Interviewer: A glutamine on a helix of the target, VSK-int from Vibrionaceae, lies at the centre of this site, facing a 91-residue minibinder.

The target sequence is: MTTLTVMVTGAVLGSGISKKSGSPKPYQMANVMYLAPSESFQNDDHNIQRCGMQEKQIPMVFNQNVYAQFAQLSYPLQLQLILEPDPSNPTRNVVVDFKE

The starting binder is: SDMTFDEFFSEMQALILAGQADSERAQAFNRRHGLTEPQAQELLRAFKEYQKAIIDRQRAAGELQPDAAQERADEEELKRYVAEELERIRQ

Here is the predicted structure of the unmutated complex.
């Protein structure tokens, strides 16, 4: 069990059919959005300075009951996210729960 | 299996999933169904707590990605619980 304490801005649970590639393809998405410190970027061609916070996403299990727990909160708020390995892709962790 | 309760549950769940449980839509829903604000809050808390219990059971069993049959069974379980709580709250 892995935990991550962050300022959460929301969650999304979505599904549908994408026609972007010319062939209909079903999709699912489930994410928690949170704020992290902004990151500047510099290389030979770019110099992008950033300050403040930026929104990042972390995967959540595709489960309507889990999403509904997030949907009942008032955002933004700090949460301790609880993560477990994704059974369909064990190389990544997904949010399965939280503590306030 | 009252069609009136099924419509109540579906609309309440849709409000929750849309993040509108404390919105004007939810207040109108409560008025249509004769729920006072304390009653509505008590029902929402009961829904949230029982749904959390379902999640905890699923996590303990490694079953957070249920198939369609299990999803339907879990929803019927939650629906029965909400019906019982609504009866208790309205007394």
């Amino acid at each position: 069990m892995t935990t991550l304490t962050v300022m959460v801005t929301g969650a999304v649970l979505g599904s549908g059919i994408s026609k972007k590639s010319g062939s209909p393809k079903p999709y699912q998405m489930a994410n928690v959005m949170y704020l992290a410190p902004s990151e500047s970027f510099q290389n030979d061609d770019h110099n992008i300075q950033r300050c403040g916070m930026q929104e990042k996403q972390i995967p959540m299990v595709f489960n309507q009951n889990v999403y509904a727990q997030f949907a009942q909160l008032s955002y933004p708020l700090q949460l301790q996210l609880i993560l477990e390995p994704d059974p369909s892709n064990p190389t990544r962790n997904v949010v399965v729960d939280f503590k306030e | 299996s009252d069609m009136t309760f099924d419509e109540f549950f579906s609309e309440m769940q849709a409000l929750i999933l849309a993040g509108q449980a404390d919105s004007e839509r939810a207040q109108a829903f409560n008025r249509r169904h004769g729920l006072t604000e304390p009653q509505a809050q008590e029902l929402l808390r009961a829904f949230k707590e029982y749904q959390k219990a379902i999640i905890d059971r699923q996590r303990a069993a490694g079953e957070l990605q249920p198939d369609a049959a299990q999803e339907r069974a879990d929803e019927e379980e939650l629906k029965r619980y909400v019906a019982e709580e609504l009866e208790r709250i309205r007394q």

How do they meet?

Designer: That glutamine is Q69, and K48, Q51 and I55 on the binder's third helix surround it. The binder's first helix rests against the same target helix, while its K52 and R59 reach a neighbouring acidic patch. All structures here are computed, and each replacement's effect is inferred from a predicted interface rather than measured.

Interviewer: What does I55L, in the binder's third helix, do?

Designer: Predicted binding is reduced. I55 nestles against the target's N65, V66 and Q69, and with leucine the binder has no reliable placement. The two side chains are equal in size, which suggests that isoleucine's shape, branched near the backbone, matters.

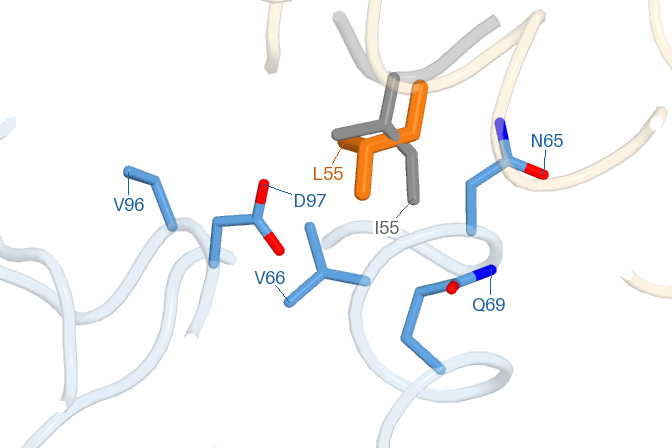
I55L beside target N65, V66, Q69, V96 and D97, with the old side chain gray, the new one orange and target residues blue. In every panel, a dashed line is a polar contact in that particular model; the discussion ignores those that don't recur across predictions.

Interviewer: And K52N, a turn earlier?

Designer: This candidate is expected to be a weaker binder. K52 forms a salt bridge with target D97, whereas asparagine is neutral and may be too short to reach. Its own contacts are unknown because the pose is uncertain.

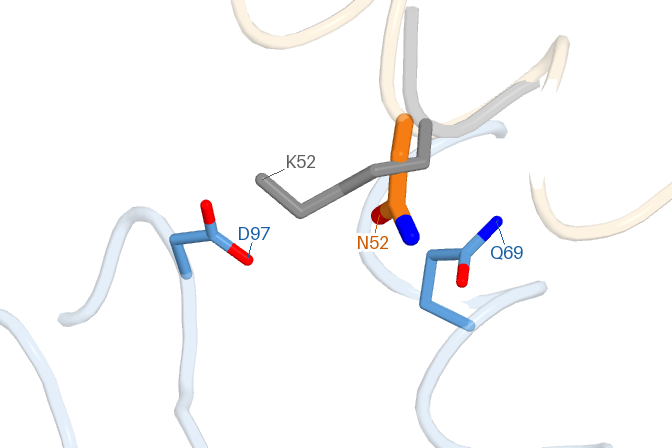
K52N with target Q69 and D97.

Interviewer: What about K48R/Q51L, on the same helix?

Designer: The modelled interaction gets weaker. K48 has a backbone hydrogen bond with target Q69, leans on Q72 and pairs with E100, while binder Q51 hydrogen-bonds to target N65 and Q69. Leucine cannot make those side-chain bonds, but no dependable complex emerges, and neither replacement can be blamed alone.

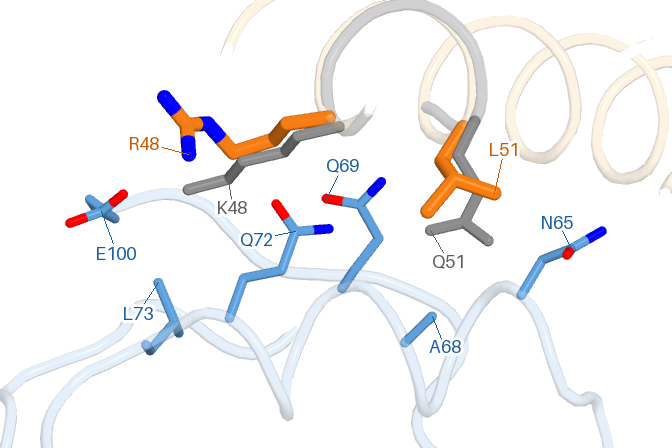
K48R/Q51L near target N65, Q69, Q72 and E100.

Interviewer: How does L17T/I55W fare?

Designer: It is expected to reduce affinity. L17, on the binder's first helix, covers target Q64, Y67 and A68. Threonine offers less nonpolar surface, and tryptophan may crowd the space I55 fills. Both are inferences, since the binder's position is unresolved.

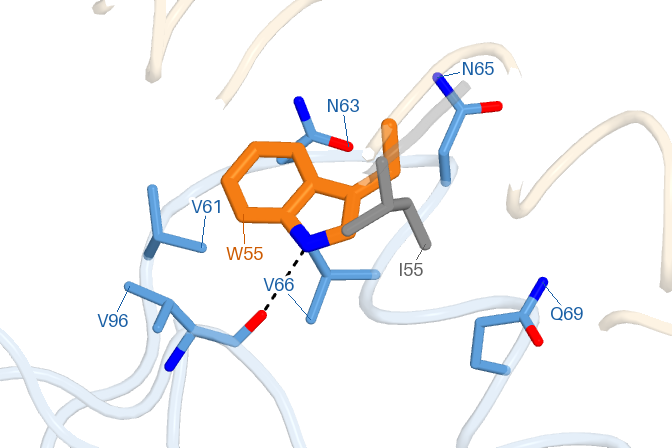
I55W among target V61, N63, N65, V66, Q69 and V96.

Interviewer: And D22L/I55N?

Designer: Predicted binding is much weaker, with no trustworthy pose. D22, in a binder loop, only grazes target S74. I55 is far more involved, so a polar amide beside target V66 is the likelier cause, though it is not tested alone.

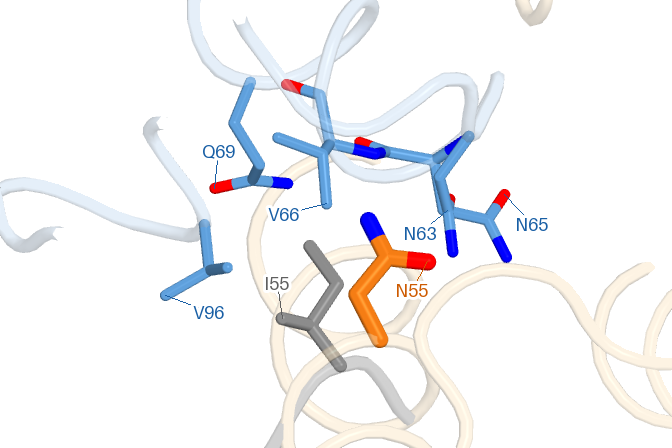
I55N laid onto the earlier design's pose, with target N63, N65, V66, Q69 and V96.

Interviewer: What happens with I54V, in the third helix?

Designer: Predicted binding is reduced. Either side chain merely brushes target N65, but binder Q51 loses its hydrogen bond to target Q69. Removing a carbon may subtly alter how the helix sits. The starting design is still the baseline.

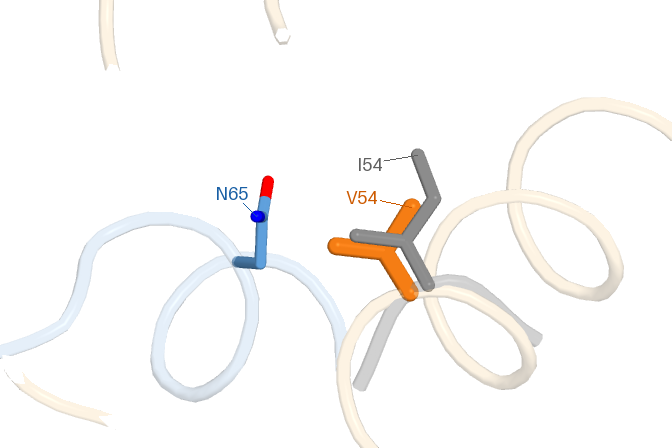
I54V next to target N65.

Interviewer: What about Q65Y, in the loop after that helix?

Designer: This candidate is expected to be a much stronger binder. The binder's glutamine lies against target V61; tyrosine keeps that contact and also reaches P87. Its broad ring plausibly suits the nonpolar surfaces of valine and proline, extending the interface over the target's loops. Q65Y joins the baseline.

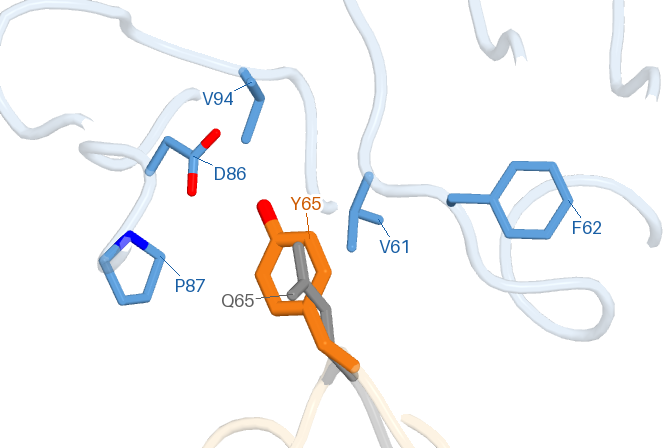
Q65Y with target V61, F62, D86, P87 and V94.

Interviewer: And I16L, on the first helix?

Designer: The modelled interaction gets weaker. I16 presses against target Q72, while leucine only skims A71. Binder Q51 also loses its packing against target N65 and its bond to Q69, so a change in branching seems to be felt beyond its own position.

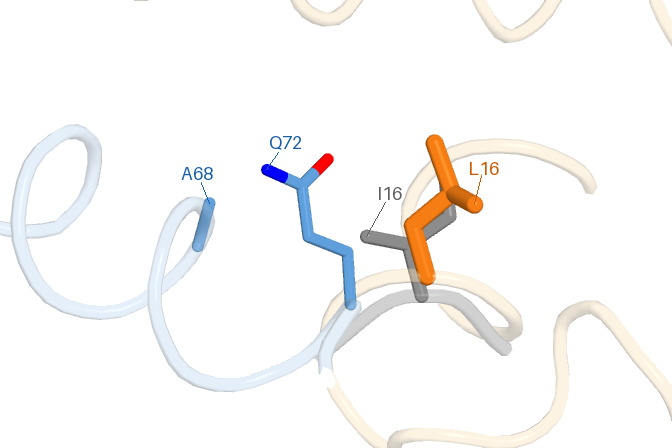
I16L beside target A68 and Q72.

Interviewer: What does Q51A/Q58D do in the third helix?

Designer: Predicted binding is essentially unchanged, so the baseline stays. Alanine still touches target N65 but gives up the hydrogen bonds to N65 and Q69. Aspartate loses binder Q58's bond to target N63 and finds no lasting partner. These bonds may contribute little overall, as often happens when water can satisfy the same groups, or the replacements may offset each other.

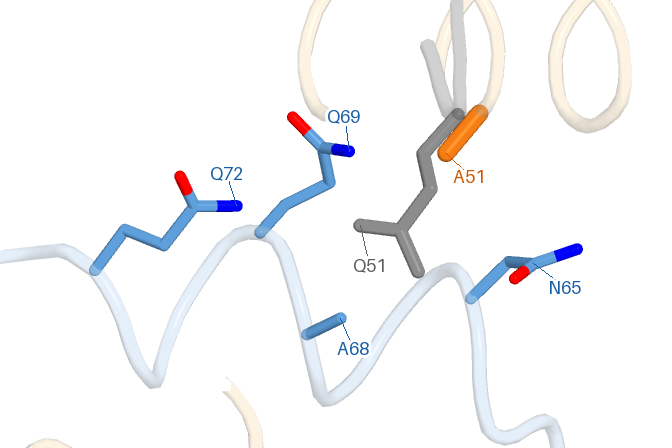
Q51A with target N65, A68, Q69 and Q72.

Interviewer: How about I55V/R59Y, a turn apart on that helix?

Designer: The pair is expected to reduce affinity. Valine keeps contact with target N65 and V66 but falls short of Q69. R59 forms salt bridges with target E84 and D97 and lies across V96, whereas tyrosine bonds to and rests on E84 alone. Binder Q51 also switches its bond from target Q69 to Q72. Lost packing and lost charge pairing could both contribute.

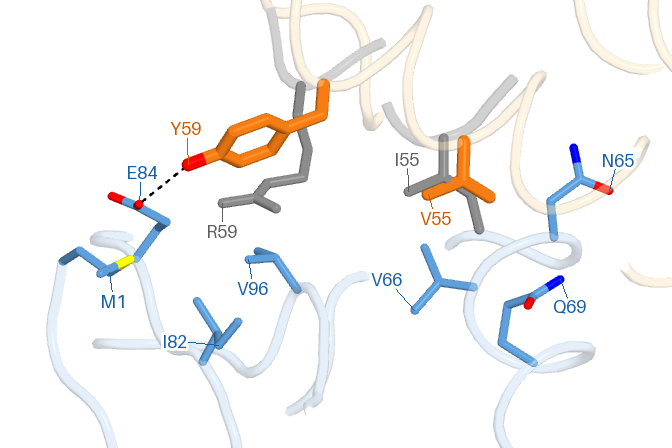
I55V/R59Y near target N65, V66, Q69, E84 and V96.

Interviewer: And D22H/Q51M?

Designer: Predicted binding is weaker. Histidine gains a hydrogen bond from the binder's loop to the backbone of target Q72. Methionine stays against target N65 without glutamine's bonds to N65 and Q69. The alanine candidate loses those too, so methionine's bulk or the histidine may be responsible; the contacts do not settle it.

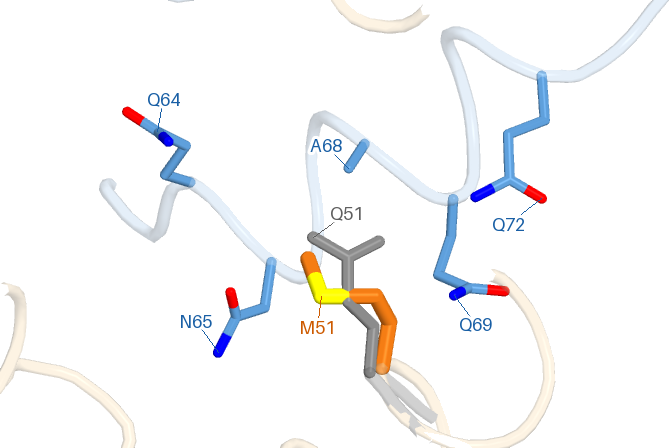
Q51M among target Q64, N65, A68, Q69 and Q72.

Interviewer: What comes of Q51A/K52Q?

Designer: The modelled interaction gets stronger, and both replacements enter the baseline. A51 sits against target N65, while Q52 exchanges lysine's salt bridge for hydrogen bonds to both Q69 and D97, linking the target's helix and strand. Binder E71 also gains a bond to the backbone of target Q64. Q52 may take over the bond to Q69 that position 51 vacates, though the credit belongs to the pair.

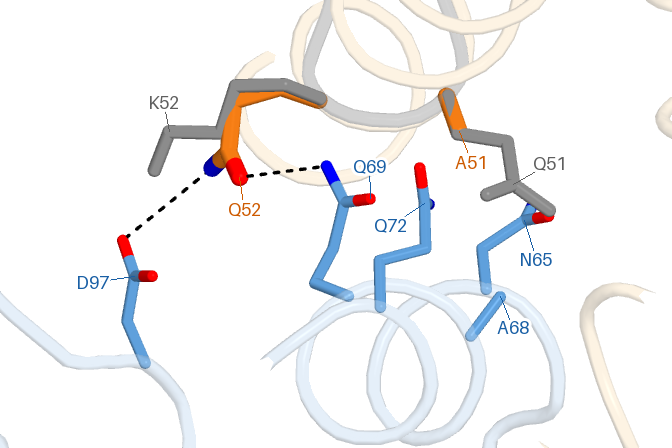
Q51A/K52Q with target N65, A68, Q69, Q72 and D97.

Interviewer: And K48R/E75D, on the third and fourth helices?

Designer: Predicted binding is improved, making this the baseline. Like lysine in the preceding baseline, R48 has a backbone hydrogen bond with target Q69 and leans on Q72. Either acid at binder position 75 hardly meets target Q64, and binder E71 loses its new bond. These contacts do not explain the gain or show which replacement supplies it.

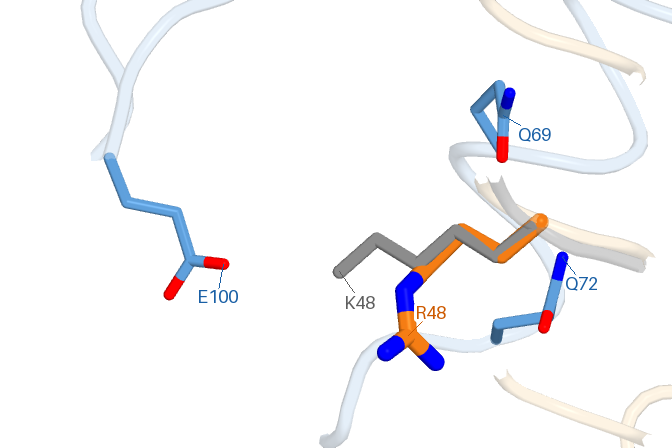
K48R beside target Q69, Q72 and E100.

Interviewer: What about L17K/Q52N?

Designer: That candidate is expected to be a far weaker binder. Lysine retains leucine's packing and backbone bond with target Y67 and hydrogen-bonds to Q64, but no longer packs against Q64 or A68. Asparagine loses the bonds to target Q69 and D97, and binder A51 comes away from N65. Together with K52N, this suggests that position 52 needs length, although lost packing at 17 may matter too.

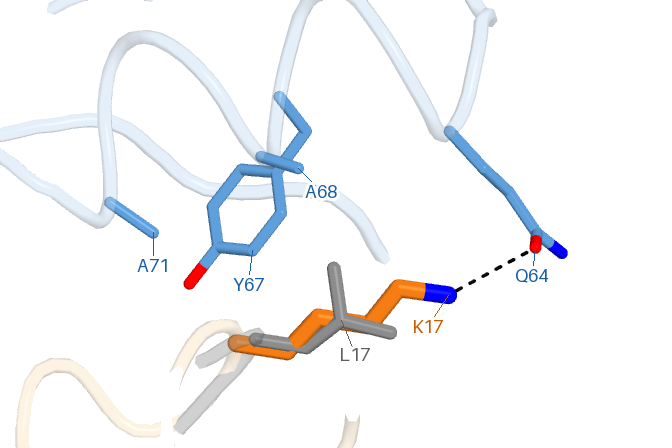
L17K with target Q64, Y67, A68 and A71.

Interviewer: How does R48D/D56N fare, in the third helix?

Designer: Predicted binding is sharply reduced, and the binder cannot be placed with confidence. D56 sits near target D97, so neutralising it might ease repulsion. Any such benefit appears outweighed, perhaps because a short, acidic residue at 48 cannot lie along target Q72 as arginine or lysine does. The effects are not separated.

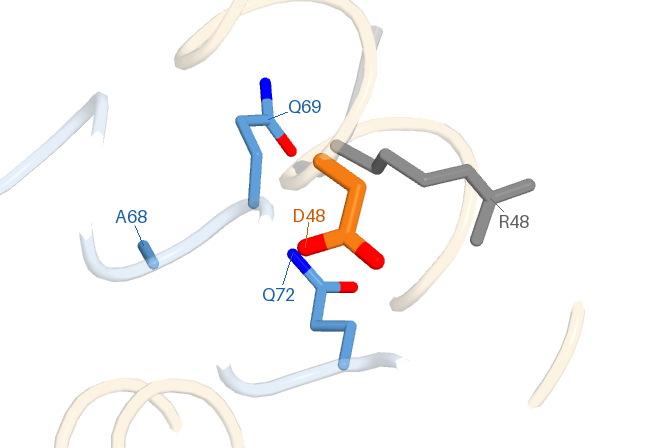
R48D laid onto the earlier design's pose, with target A68, Q69 and Q72.

Interviewer: And L44M/R59D, along the same helix?

Designer: The modelled interaction gets far weaker, leaving no convincing arrangement. L44 has only glancing contact with target Q72. R59D puts a negative charge where arginine pairs with target E84 and D97, so repulsion is a plausible reason, although methionine could contribute.

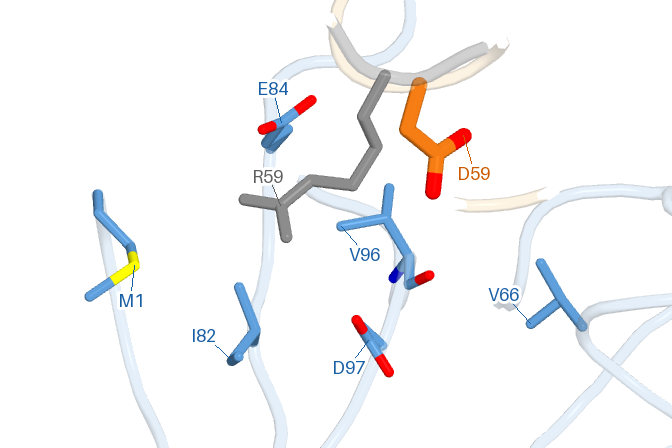
R59D near target I82, E84, V96 and D97.

Interviewer: What does L44F/A51S do?

Designer: It is expected to reduce affinity. Phenylalanine, like leucine, scarcely reaches target Q72. Serine trades alanine's packing for hydrogen bonds to target N65 and Q69, while binder Q52 loses its own bond to Q69. The neighbours may compete for that partner, so adding a hydrogen bond need not help.

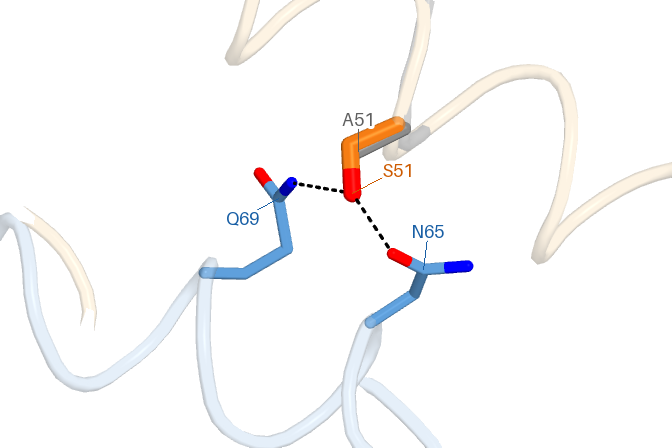
A51S beside target N65 and Q69.

Interviewer: Which design comes out best overall?

Designer: The one carrying K48R/Q51A/K52Q/Q65Y/E75D. Its interface is confidently predicted, and it is expected to be a much stronger binder than the starting design.

Its sequence is: SDMTFDEFFSEMQALILAGQADSERAQAFNRRHGLTEPQAQELLRAFREYAQAIIDRQRAAGELYPDAAQERADDEELKRYVAEELERIRQ

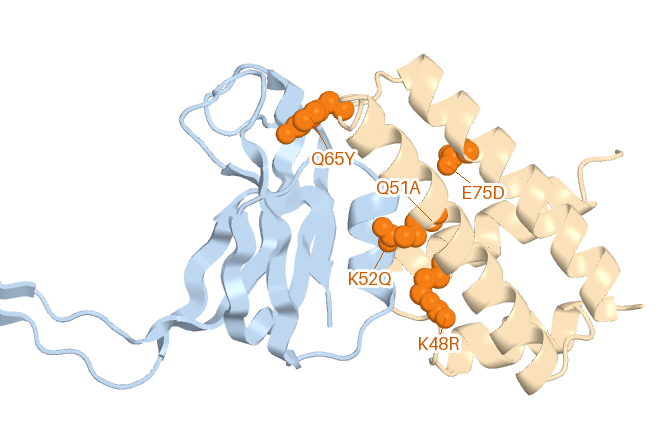
The whole final complex, with the target pale blue, the binder pale orange and side chains that differ from the start as orange spheres.

Interviewer: So what does this target want from a binder?

Designer: The predictions favor closely fitted nonpolar side chains against the target's helix: isoleucine at binder positions 16 and 55, and leucine at 17. They also favor tyrosine at binder position 65, spanning target V61 and P87, which is the clearest gain from a single replacement.

The polar preferences rest mostly on paired replacements and are less certain. They point to arginine at 59 facing target E84 and D97, a long basic residue at 48 along Q72, and glutamine at 52 linking Q69 and D97, with a small alanine beside it at 51. Binder Q58 and L64 hydrogen-bond to target N63, though the former may be dispensable and the latter is never varied.

The predictions favor avoiding acidic residues at 48 and 59, asparagine at 52, and polar residues at 17 and 55. Even conservative replacements of the isoleucines at 16, 54 and 55 reduce predicted binding.